# A nanobody against the helices and loops of a TerB family protein

The chemical problem at this site was to cover a patch of hydrophobic side chains while accommodating the charged and polar groups around it. Burying nonpolar surface generally pays, whereas taking water away from a charge is costly unless a partner replaces it. The target was a TerB family tellurite resistance protein from Chitinophagaceae, and the binder was a nanobody.

Target sequence: MAKGKPAKNGYILLPSQKTGFPMYREKIRSADQALVHLAYHCCLKDGEMQAEELDLIAASFVAKGVNKDLDLKEEMKVYQSYANDLRDETTYLIFLISTISPKYKLALFAFCADIVYRNHQVTMGEEILLHKLAGLLYISETESTTLQRFIHEMYLVEKANQF

Starting nanobody: QVQLVQSGGGLVQAGGSLRLSCAASVRDFSLMLLGWYRQAPGKQRELVADITVDGNTYYADSGKGRFTISRDNAKNTVYLQMNRLKPEDTAVYYCHALTIVEGGGEAWGQGTQVTVSS

Structure prediction before any mutation:
Amino acid sequence: MAKGKPAKNGYILLPSQKTGFPMYREKIRSADQALVHLAYHCCLKDGEMQAEELDLIAASFVAKGVNKDLDLKEEMKVYQSYANDLRDETTYLIFLISTISPKYKLALFAFCADIVYRNHQVTMGEEILLHKLAGLLYISETESTTLQRFIHEMYLVEKANQF
Amino acid sequence: QVQLVQSGGGLVQAGGSLRLSCAASVRDFSLMLLGWYRQAPGKQRELVADITVDGNTYYADSGKGRFTISRDNAKNTVYLQMNRLKPEDTAVYYCHALTIVEGGGEAWGQGTQVTVSS
Repeated sequence: MAKGKPAKNGYILLPSQKTGFPMYREKIRSADQALVHLAYHCCLKDGEMQAEELDLIAASFVAKGVNKDLDLKEEMKVYQSYANDLRDETTYLIFLISTISPKYKLALFAFCADIVYRNHQVTMGEEILLHKLAGLLYISETESTTLQRFIHEMYLVEKANQF
Repeated sequence: QVQLVQSGGGLVQAGGSLRLSCAASVRDFSLMLLGWYRQAPGKQRELVADITVDGNTYYADSGKGRFTISRDNAKNTVYLQMNRLKPEDTAVYYCHALTIVEGGGEAWGQGTQVTVSS
């Protein structure tokens, strides 16, 4: 006797208990890796960034000394290998932030926001990402709003080549 | 620093059950990523189960269908219910947390011995 629920869009929803572990748990071991993957997530979660913009982000990592022990091209390949399978972004961000263990939380938030706003058009998913990051980094709503407005206006000035 | 205090291990016959508990003394327990690891003699420590902040659970194949991880945020406690235990489940079990509080990082419980006799 079949008591299965009707298929919806060709899929049947299963119980919430899941098996296996997210790939990023095995691949990301250091603070520098976690920072690089957070930056890539800010760049790429909702699409692809132009190669020139990725080069600017890579140059920022070099200037900070992040690439001493990392192959940034390999870390990009690792990010791409799991990014489409992320299902719990909050858990992912907690994992990254706890691994980074930031001393300067506002600066880390500003770094992420800068990447998002350079992506030209901020998506709904990117707005949600920044909201989650602010909460997880203990950035007040007032601090977050003010900082994001500042970053956005500086980008618009850069784009327009005038105030 | 986060402190994780475990309880609940011991000796049990094959086919039996145990519940492991791990209590944390922290303000933001609900934002912690929690899991259980185990280490059998002569083997590497292995991840057994994870639970996310949203309550999603993940299990190693070795405990699939027999082990259940849960969290009680009101009591700052994570549990591992282990049913239909096998001698191969004999190990020291460790609770594990990743936290963003007080500089972030990783915390481990002290470990608890689980011994399953045939």

Every structure and binding outcome here was a prediction, with no measurement behind it. Residues were numbered sequentially along each chain, without an antibody numbering scheme.

In the starting model, the nanobody's three binding loops, CDR1 to CDR3, met a target helix carrying Thr91, Ile94, Phe95 and Ser98. CDR2 and the framework also gathered around a target loop bearing Phe21. Each variant was one swap away from the running best and was compared with it.

## The helix face and the neighboring loop

We began with L33M in CDR1, where the leucine rested against target Thr91, Ile94 and Phe95. Predicted affinity fell. The variant could not be placed reliably, but a more flexible side chain may have cost more to hold still.

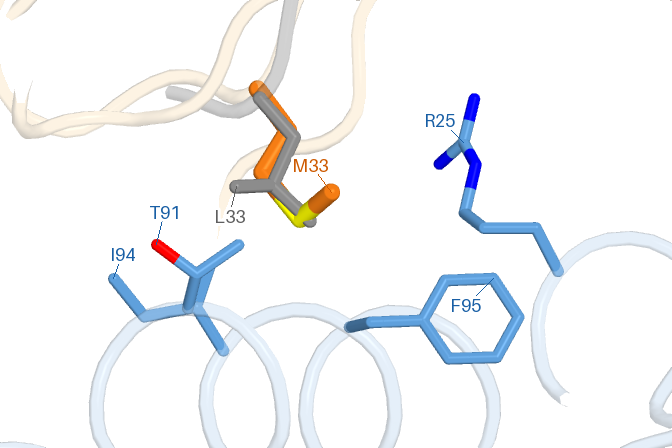
The L33M swap, with the old side chain in gray, the new one in orange, and target Arg25, Thr91, Ile94 and Phe95 in blue. These views use one predicted model apiece and draw its polar contacts as dashes; the text follows the consensus of the predictions, so the two can differ.

T57H replaced a CDR2 threonine whose backbone hydrogen-bonded to that of target Lys18. The variant was predicted to bind more weakly. Its binding geometry was uncertain, though threonine's branched side chain may have helped keep the backbone extended for pairing.

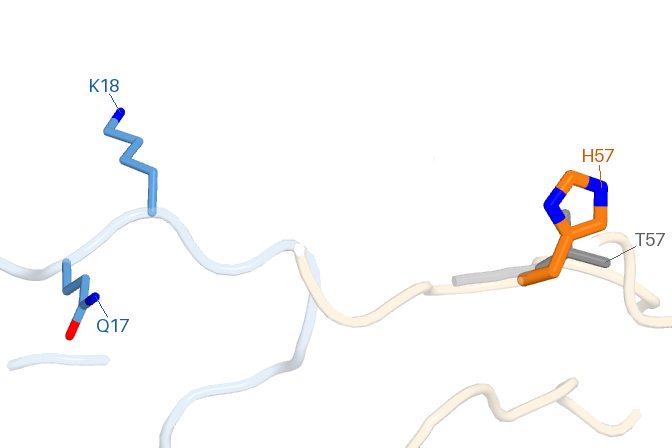
T57H beside target Gln17 and Lys18.

In CDR3, T99S removed a methyl group from a threonine that only grazed target Ser98. The calculation disfavored it, leaving the starting design as the running best. No dependable model emerged, and so faint a contact did not explain the loss.

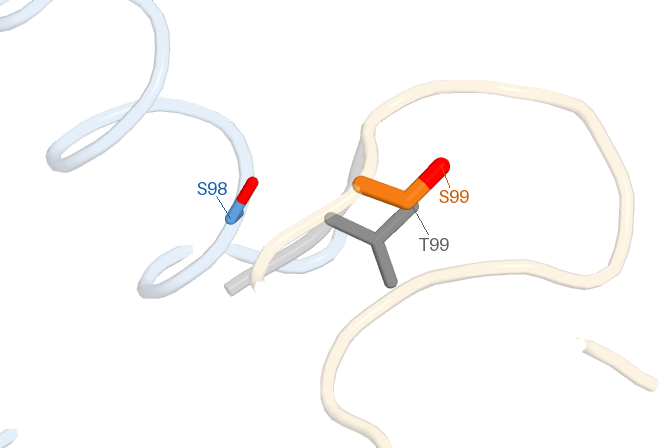
T99S with target Ser98.

Next door, L98K put a lysine in place of a leucine that lay against target Phe95. Predicted affinity rose, and this variant became the running best. The lysine kept that contact, added packing against target Ser98 and hydrogen-bonded to target Thr99, while binder Leu47 gained contact with target Arg25. Its hydrocarbon stem probably stood in for leucine while its amine found a polar partner.

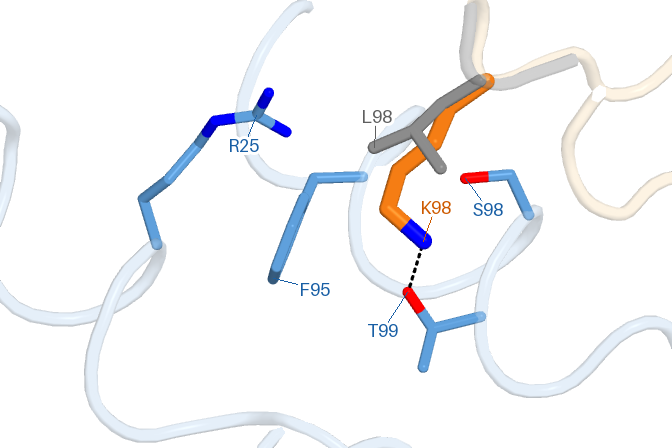
L98K among target Arg25, Phe95, Ser98 and Thr99.

With Lys98 carried forward, T99H introduced a ring at the binder threonine that brushed target Ser98. The swap was predicted to be strongly deleterious. No trustworthy placement was found, but one possibility was that this residue mattered more for shaping CDR3 than for touching the target.

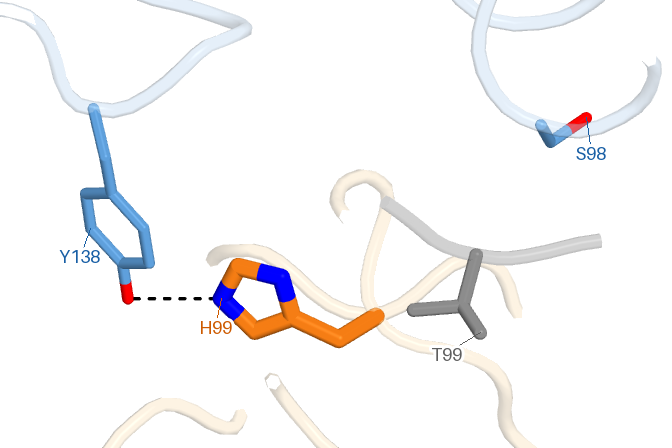
T99H near target Ser98 and Tyr138.

L33F brought an aromatic ring to where leucine met target Thr91, Ile94 and Phe95. Predicted affinity fell sharply. The new contacts could not be established, but phenylalanine was plausibly too bulky for the space against the helix.

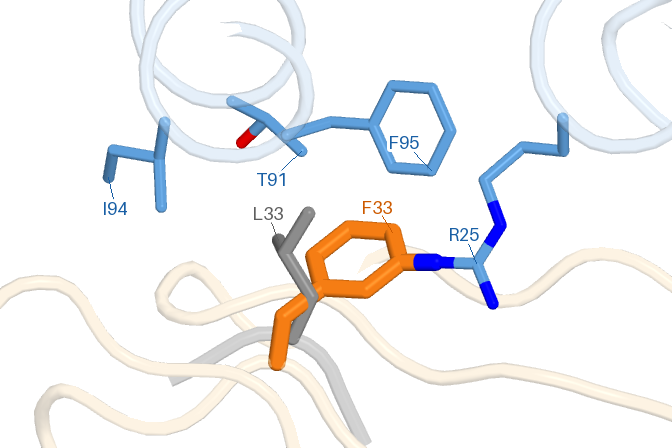
L33F with target Arg25, Thr91, Ile94 and Phe95.

## Around the target's Asp88 and Thr91

D54T removed a negative charge in CDR2 that sat close to another, on target Asp88. The swap was predicted to be neutral and was not kept. The threonine packed against Asp88 and hydrogen-bonded to it, so the contacts looked better than the outcome. Perhaps water had already softened the repulsion.

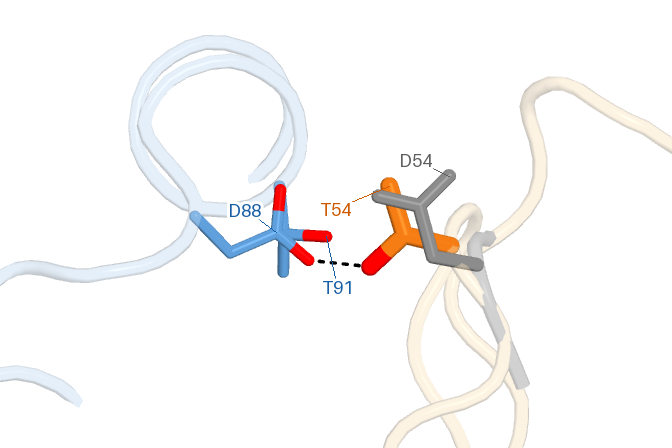
D54T beside target Asp88 and Thr91.

L33I exchanged the leucine on target Thr91, Ile94 and Phe95 for its isomer. This variant was predicted to bind more tightly and became the running best, carrying both Ile33 and Lys98. Isoleucine touched the same target residues, so the gain presumably came from shape. Branching nearer the backbone may have given a fit that leucine, methionine and phenylalanine could not match.

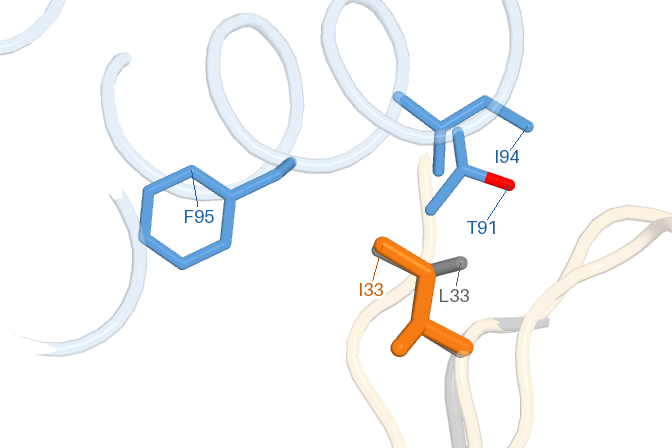
L33I against target Thr91, Ile94 and Phe95.

## The patch by the target's Tyr138 and the adjoining helix

I100Y changed a CDR3 isoleucine that nestled among target Ile94, Ile97, Leu136 and Tyr138, with its backbone hydrogen-bonded to target Lys105. The calculation strongly disfavored the swap. There was no reliable complex to inspect, but this largely nonpolar hollow probably had little room for a ring tipped with a hydroxyl.

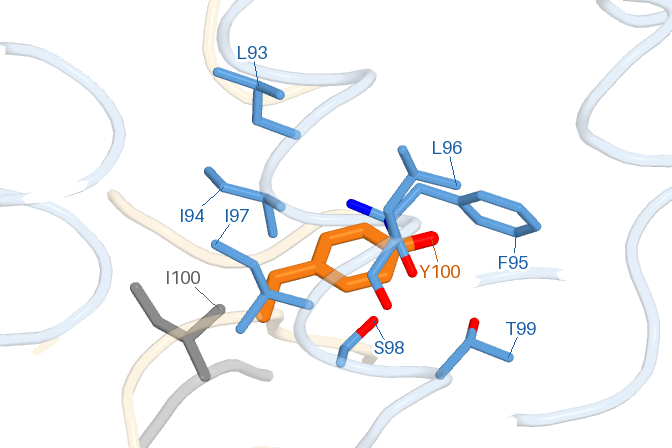
I100Y overlaid on the earlier design's pose, along target residues Leu93 to Thr99.

Back in CDR2, T52H replaced a threonine that touched target Thr91 and, in the running best, hydrogen-bonded to target Asp88. Much weaker binding was predicted. The variant's position remained unresolved; histidine may have been too large to reproduce either interaction.

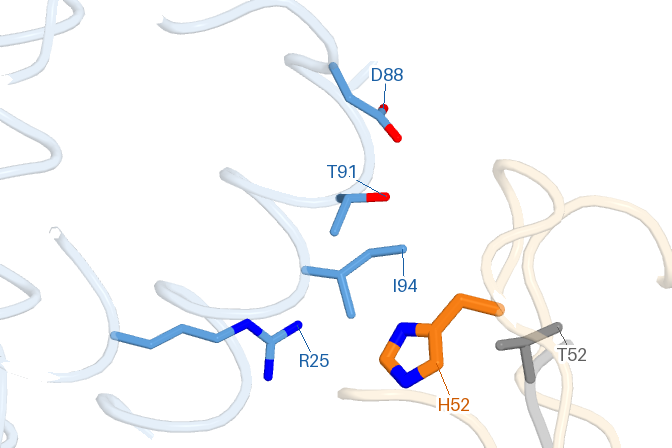
T52H with target Arg25, Asp88, Thr91 and Ile94.

D28L swapped out the CDR1 aspartate that hydrogen-bonded to target Tyr138. Predicted affinity fell steeply. Although no convincing arrangement emerged, a leucine side chain cannot accept a hydrogen bond, which offered a likely reason.

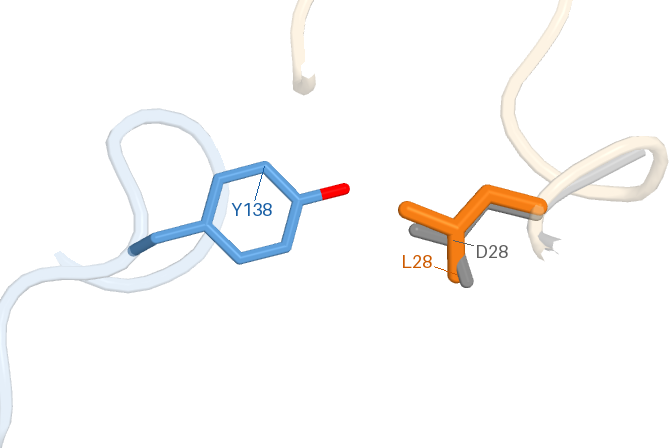
D28L overlaid on the earlier design's pose, beside target Tyr138.

T99R placed a long, charged side chain where the binder's threonine skimmed target Ser98. It was predicted to be highly deleterious, and the complex could not be modelled with confidence. Smaller serine had lost ground, and larger histidine and arginine had lost more, suggesting that threonine supported the loop's conformation.

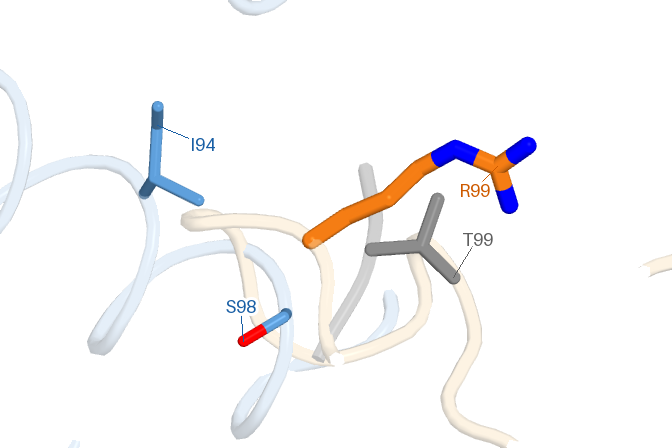
T99R overlaid on the earlier design's pose, near target Ile94 and Ser98.

I100L moved the branch point of the isoleucine lying among target Ile94, Ile97, Leu136 and Tyr138. The variant was predicted to bind more weakly. Leucine kept the first three contacts and added target Ser98, while binder Tyr58 gained contact with target Gly20. However, the packing against Tyr138 and the backbone hydrogen bond to target Lys105 disappeared, which may have outweighed those gains.

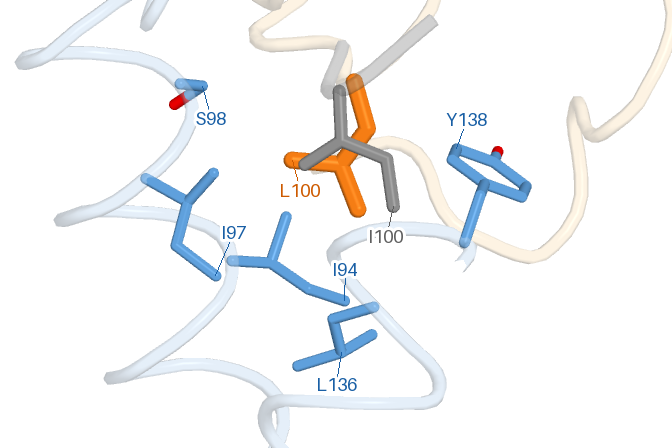
I100L among target Ile94, Ile97, Ser98, Leu136 and Tyr138.

## The target's Phe21 loop and Phe95

Y59V shortened a CDR2 tyrosine whose backbone hydrogen-bonded to that of target Gly20. The calculation heavily disfavored it, so the running best still carried only Ile33 and Lys98 as changes. No secure binding geometry was found, and a backbone contact alone did not explain the side-chain preference.

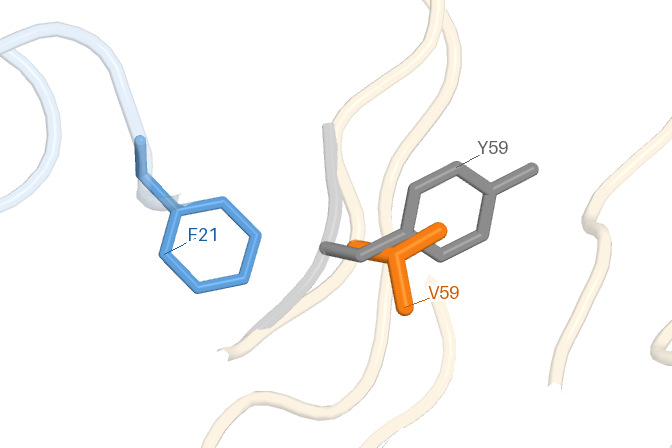
Y59V overlaid on the earlier design's pose, near target Phe21.

K98L restored leucine where lysine had packed against target Phe95 and Ser98 and hydrogen-bonded to target Thr99. Predicted affinity rose, making this the running best. Leucine touched only Phe95, but the nanobody shifted on the target. Binder Tyr37 gained contacts with target Tyr11 and Leu13, and binder Asp28 with target Tyr138. In exchange, binder Tyr59 lost its backbone bond to target Gly20, and binder Ala60 left target Phe21. Lysine had been favored alongside Leu33, and leucine alongside Ile33, so the preference apparently depended on position 33 and on how the nanobody sat.

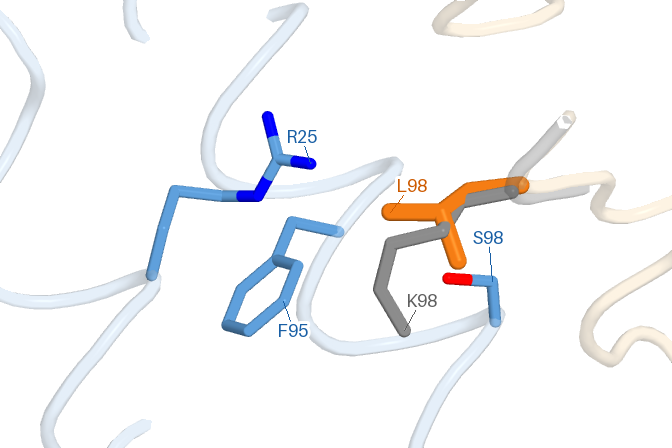
K98L with the old binder overlaid on the new pose, showing target Arg25, Phe95 and Ser98.

## The interface as a whole

The overall best design differed from the start by L33I alone, yet was predicted to bind far more tightly. Its interface was modelled with moderate confidence.

Final nanobody: QVQLVQSGGGLVQAGGSLRLSCAASVRDFSLMILGWYRQAPGKQRELVADITVDGNTYYADSGKGRFTISRDNAKNTVYLQMNRLKPEDTAVYYCHALTIVEGGGEAWGQGTQVTVSS

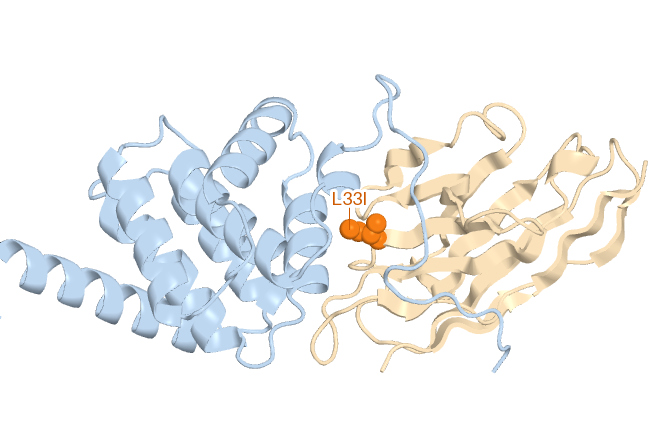
The whole final complex, with the target in pale blue, the binder in pale orange and the changed side chain, Ile33, as orange spheres.

The predictions favored branched aliphatic side chains against the target helix: binder Ile33 over Thr91, Ile94 and Phe95, binder Ile100 among Ile94, Ile97, Leu136 and Tyr138, and, once Ile33 was present, binder Leu98 on Phe95. Around that core, they favored keeping the binder's Asp28 as a hydrogen-bond partner for target Tyr138, its compact threonines at 52, 57 and 99, and its Tyr59.

Other modelled contacts went untested. Binder Leu47, Asp50 and Tyr58 surrounded target Phe21, Asp50 formed a salt bridge with target Arg25, and binder Tyr37 and Trp108 met target Tyr11.

The swaps to avoid, by these predictions, were rings at binder positions 33, 52, 57, 99 and 100, arginine at 99, leucine at 28 and valine at 59. Even conservative swaps at 33, 99 and 100 could lower predicted affinity, so this target appeared to ask for a particular side-chain shape as well as suitable chemistry.